A minibinder for a MioC family flavoprotein

The target is a MioC family flavoprotein from Gammaproteobacteria.

Target sequence: MADITLISGSTLGGAEYVAEHLAEKLEEAGFSTETLHGPLLEDLTPNGLWLLISSTHGAGDIPDNLQPFYDDLQEKQPDLSGVRFGAIGIGSREYDTFCGAIDKLDALLLSCGAKQIGETLKINILEHDIPEDPAEEWTGSWINLIK

Starting binder: MRVKEYIKGLSKEEAVKYFRENFERLVNSSLEYLKLFEEGKDPERAKELQFETYLARQAALIVLKHHVPDENSPLGRELRGKIAEFLDKYAPGF

No experiments stand behind the structures or binding outcomes described here; all are computed predictions.

The first candidate made the swap Y54L in helix 3 of the starting binder, the initial reference. The tyrosine lay against target G13, G14, Y17, P131 and E132, and hydrogen-bonded to E132. The model suggested that Y54L left affinity lower than before. The variant could not be placed reliably on the target, but leucine has neither the broad ring nor the hydroxyl, which probably mattered.

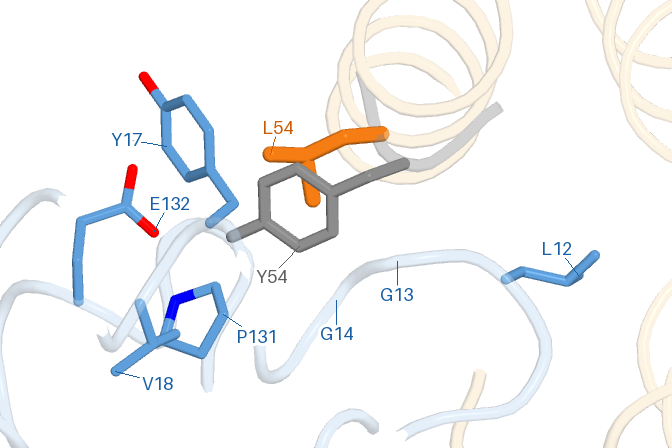
Y54L near target G13, G14, Y17, P131 and E132, with the old side chain gray, the new one orange and target residues blue. Here and below, any dashes link polar atoms that lie close in one sampled model; a bond that most other predictions lack is treated as absent in the text.

Next came Q58G/P92R. Binder Q58, in helix 3, hydrogen-bonded to the backbone of target D129, while P92, in the binder's tail, rested on target H57 and G58. The prediction flagged the pair as likely to make little difference to affinity, and the reference stayed. R92 kept proline's contacts, including a backbone hydrogen bond with target G58. The new glycine only grazed D129, but binder R57 took over the hydrogen bond, perhaps compensating.

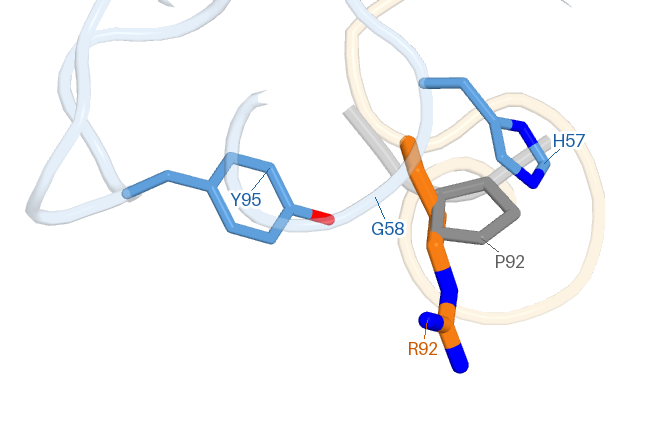
P92R beside target H57, G58 and Y95.

V68I changed a binder loop residue with no lasting target contact. The predicted interaction was essentially unaffected, and the swap was not kept. Isoleucine also stayed clear of the target, so its extra carbon presumably had nothing to act on.

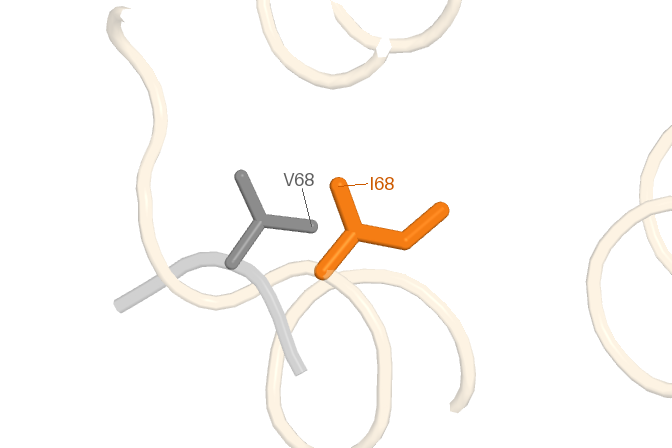
V68I, with no target residue close enough to draw.

F94Q replaced the binder's last residue, which had a backbone hydrogen bond to target S55. Predicted binding was greatly improved, and this became the reference. Glutamine only brushed target S55, T56, I90, S92, Y95 and I125. Elsewhere, binder F51 reached target H37, while binder Y54 and F86 lost touch with target G13 and L12, respectively. These contacts do not explain so large a gain, though a polar amide may suit the target's serines and threonine better than a phenyl ring.

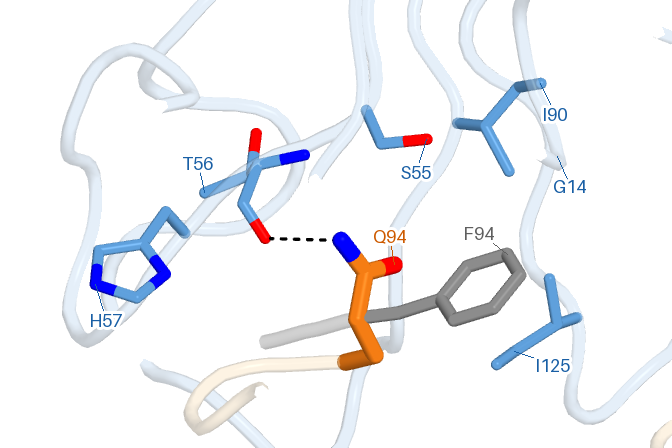
F94Q among target S55, T56, H57, I90 and I125.

G93F altered the neighboring tail residue, a glycine that lightly touched target T56, H57, G58 and Y95. Here was the deal with this variant: it was predicted to bind worse than the reference. The ring settled against H57, G58 and Y95, so added contact was not enough. The tail may need glycine's small size or backbone freedom.

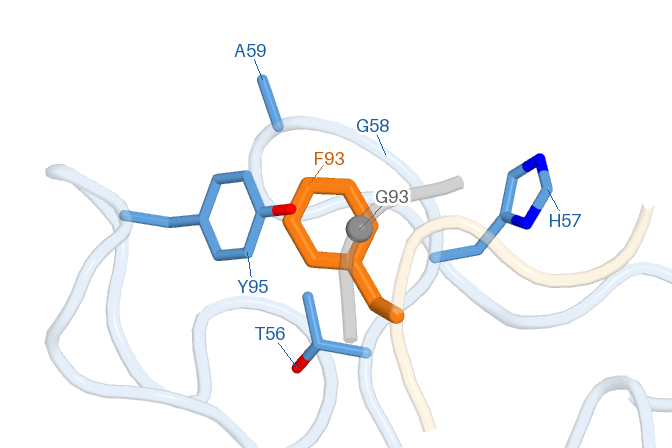
G93F beside target T56, H57, G58 and Y95.

K4D reversed a charge in binder helix 1, where lysine formed a salt bridge with target D129. The model put affinity far higher than before, and K4D joined F94Q in the reference. The aspartate sat against target D129 and I130, an unfavorable-looking meeting of two acids. However, binder K8 now bridged to D129, binder R2 bridged to target D133, and binder Q58 hydrogen-bonded to target E132. That rearrangement plausibly outweighed both the repulsion and the contacts lost by binder M1 and S30.

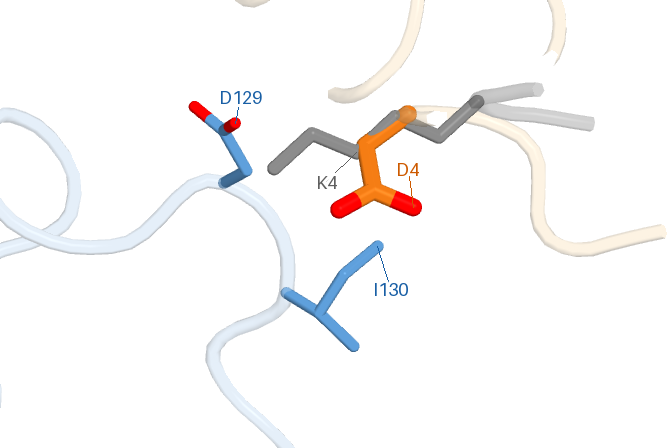
K4D next to target D129 and I130.

Q50F changed a helix 3 glutamine that touched target G13 and hydrogen-bonded to target E16. The prediction flagged a large affinity loss. Phenylalanine lay against target L12 and G13 with no bond to E16, and binder F37 came away from target D64 and N65. A bulky ring here probably disturbed how the neighboring helix sat on the target.

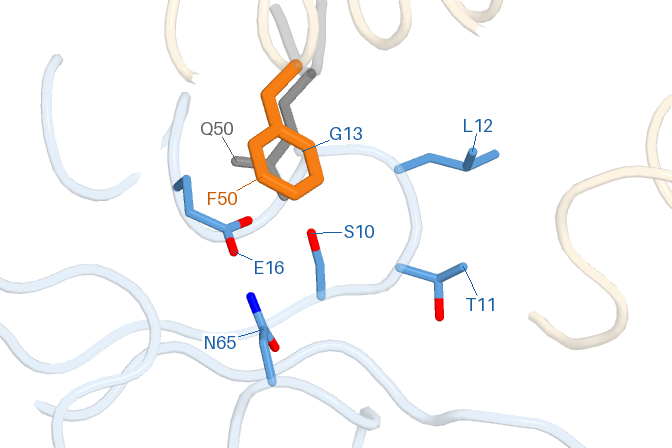
Q50F near target L12, G13, E16 and N65.

S30H/Q58R combined swaps in binder helices 2 and 3. The serine only skimmed target L12, while the glutamine hydrogen-bonded to target E132 and the backbone of D129. The modelled interaction benefited, and both swaps entered the reference. H30 leaned on target T11 and L12, and R58 lay along target I130 and formed a salt bridge with E132. Binder Y54 also gained a backbone hydrogen bond with L12, and binder H66 reached D129. Fuller coverage of the leucine and a positive charge facing an acid could both have helped, but neither swap was tried alone.

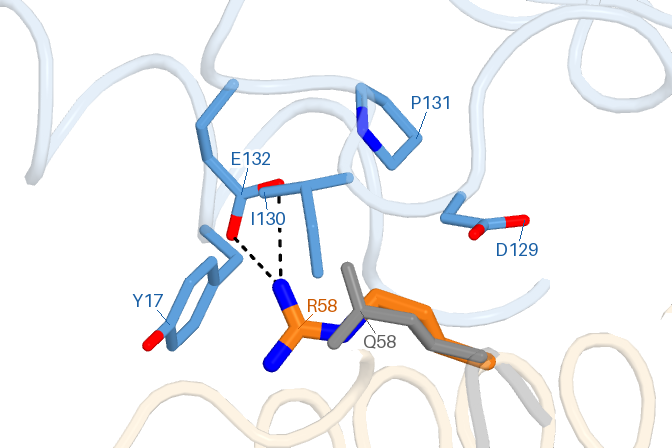
Q58R among target Y17, D129, I130, P131 and E132.

K8V/T53L replaced the helix 1 lysine that bridged to target D129 and a helix 3 threonine resting on target L12. Computed binding was impaired. V8 made no steady contact, while L53 still touched L12. Binder H66 lost D129, binder H30 lost target T11, and binder Y54 lost its backbone bond with L12. The missing charge, crowding by the larger leucine, or both could have been responsible.

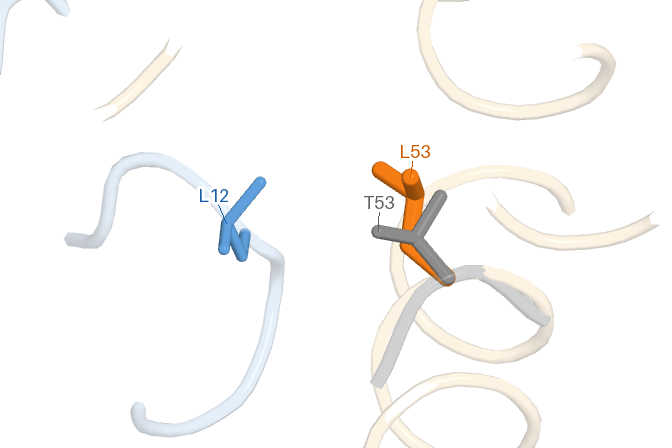
T53L beside target L12.

In F86L/G93K, the helix 4 phenylalanine had pressed on target L12, and the tail glycine had grazed target T56, G58 and Y95. The upshot was a variant expected to bind worse. L86 no longer held L12, K93 only brushed target G58 and A59, and binder P92 lost its backbone bond with G58. This fit the idea that the tail prefers glycine at 93, although the thinner cover over L12 could equally have been the cause.

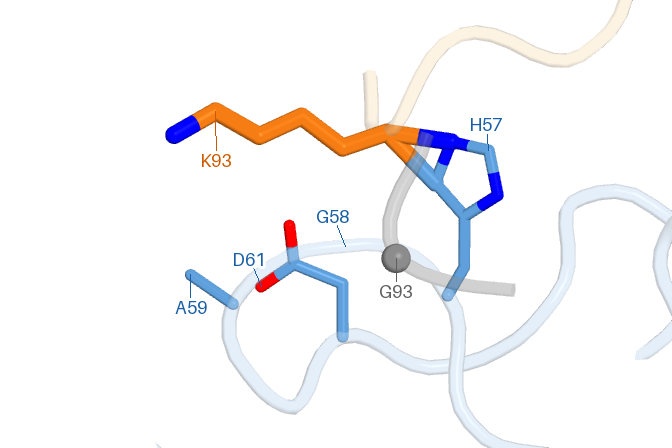
G93K near target H57, G58, A59 and D61, with the old binder laid onto the new pose.

K47E reversed a charge in helix 3, where lysine bridged to target E20 and touched target H37. The model left affinity about where it was, and the reference stood. Glutamate kept the H37 contact but put a negative charge near E20. The original bridge apparently contributed little, as is common when water can screen the charges.

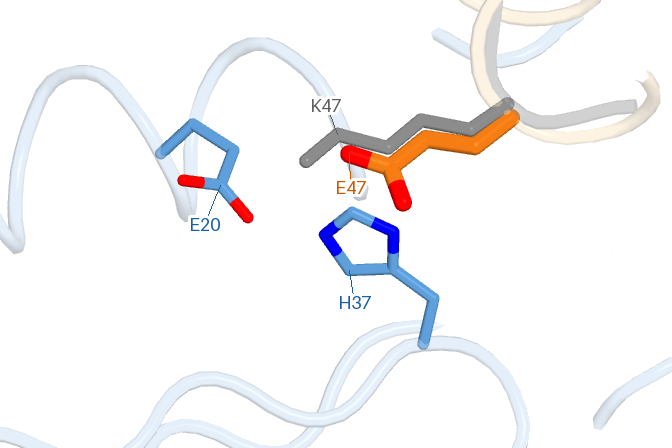
K47E beside target E20 and H37.

I62R changed a helix 3 isoleucine that lay against target D129. The computed flag on this one was a steep drop in affinity. Arginine formed a salt bridge with D129 and touched target I130, but binder R2 lost its bridge to target D133 and binder D4 moved off D129. The long side chain seems to have disrupted an existing network around an acid that already had a partner in binder K8.

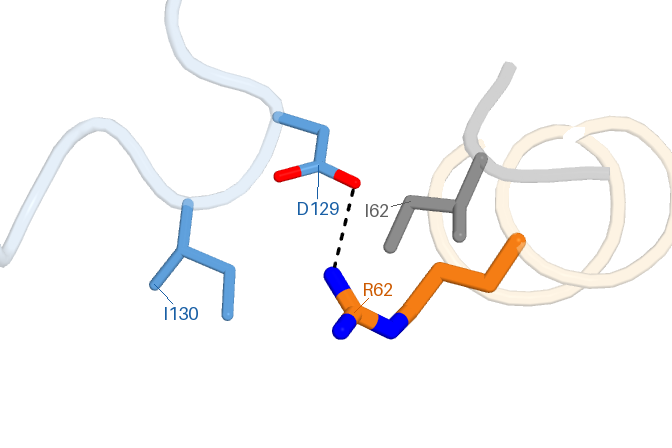
I62R next to target D129 and I130.

R2W/P92Q altered both ends of the binder. The arginine bridged to target D133, and the proline rested on target H57 and shared a backbone hydrogen bond with target G58. The predicted interaction suffered. Q92 kept that bond and added a backbone bond to H57, but W2 found no steady partner, and binder K8 lost its bridge to target D129. Since proline had been replaced in an earlier pair without evident cost, the lost salt bridges were the likelier cause.

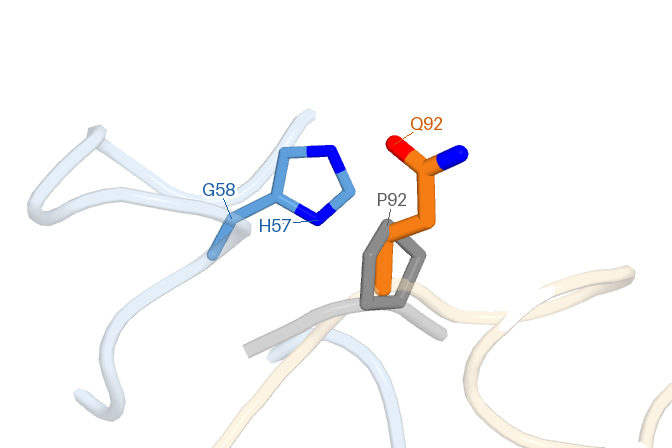
P92Q beside target H57 and G58.

F51Y added a hydroxyl to a helix 3 ring lying across target E16, Y17, E20 and H37. Modelled binding was preserved, and the reference was unchanged. Tyrosine kept those contacts and hydrogen-bonded to E20, while binder K47 lost its bridge to the same acid, perhaps an even trade.

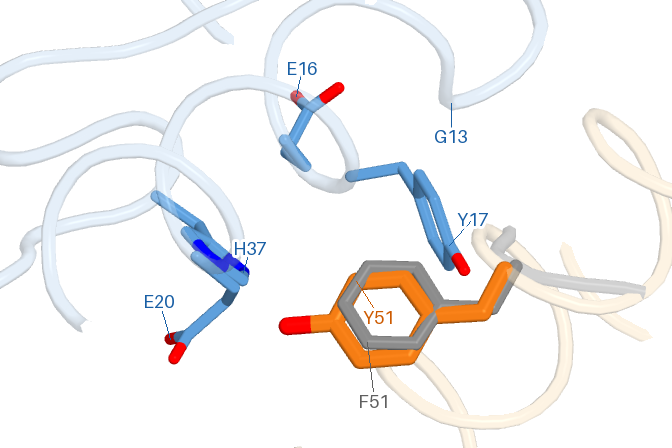
F51Y among target E16, Y17, E20 and H37.

R2K/Q94I replaced the arginine paired with target D133 and the terminal glutamine, which by now touched target T11 and L12 and hydrogen-bonded to target S55 and the backbone of T56. In short, the variant was predicted to bind worse. K2 kept the salt bridge, and I94 kept the packing but exchanged glutamine's hydrogen bonds for a backbone bond to target Y95. Binder K8, H30 and Y54 also lost contacts. A preference for a polar side chain at 94 would fit both this result and F94Q, though R2K may have contributed.

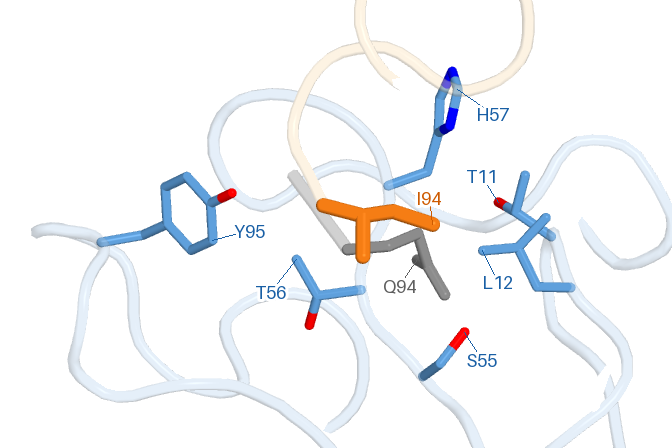
Q94I near target T11, L12, S55, T56 and Y95.

Q50N shortened the helix 3 glutamine that touched target G13 and hydrogen-bonded to target E16. The model suggested about the same affinity, so the reference stayed. Asparagine kept G13 but no longer reached E16. That hydrogen bond therefore looked dispensable, which pointed to bulk or hydrophobicity as the trouble with Q50F.

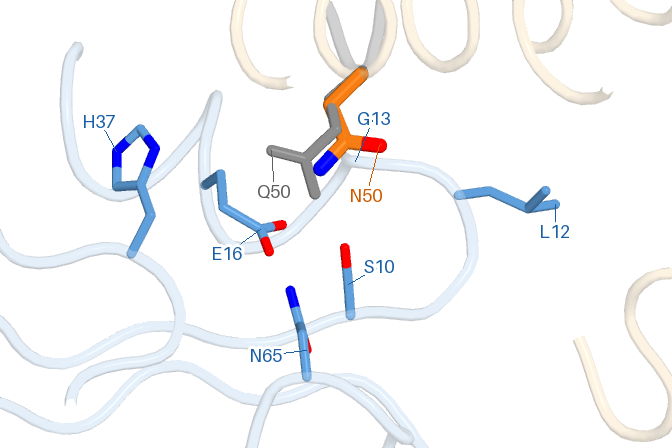
Q50N near target L12, G13, E16 and H37.

The best design overall carried K4D/S30H/Q58R/F94Q. It was predicted to bind far better than the start, with a confidently modelled interface.

Final binder: MRVDEYIKGLSKEEAVKYFRENFERLVNSHLEYLKLFEEGKDPERAKELQFETYLARRAALIVLKHHVPDENSPLGRELRGKIAEFLDKYAPGQ

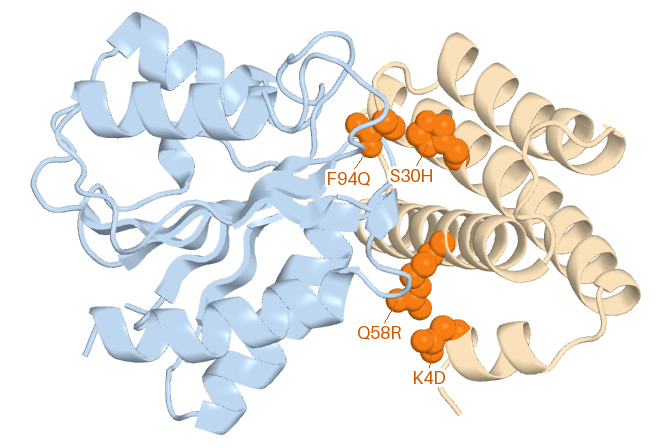
The final complex, with the target pale blue, the binder pale orange and the side chains that differ from the start as orange spheres.

The predictions favor a binder that lays aromatic rings from helix 3 around target Y17, with tyrosine at binder position 54 and either phenylalanine or tyrosine at 51. They also favor surrounding target L12, here with binder H30, T53, R57, F86 and A91. The binder's tail did best with glycine at 93 and a polar glutamine at 94, near target S55 and T56, while position 92 appeared to work mainly through its backbone.

Facing target D129, E132 and D133, the predictions favor well-spaced positive charges, supplied by binder K8 and K65, R58, and R2, respectively. Placement seemed to matter more than total charge, since aspartate beat lysine at binder position 4, isoleucine beat arginine at 62, and either charge served at 47. Position 50 accepted either amide side chain. The swaps to avoid, on these predictions, are those that put a bulky ring at 50 or 93, remove the ring at 54, or add one salt bridge at the expense of the surrounding network.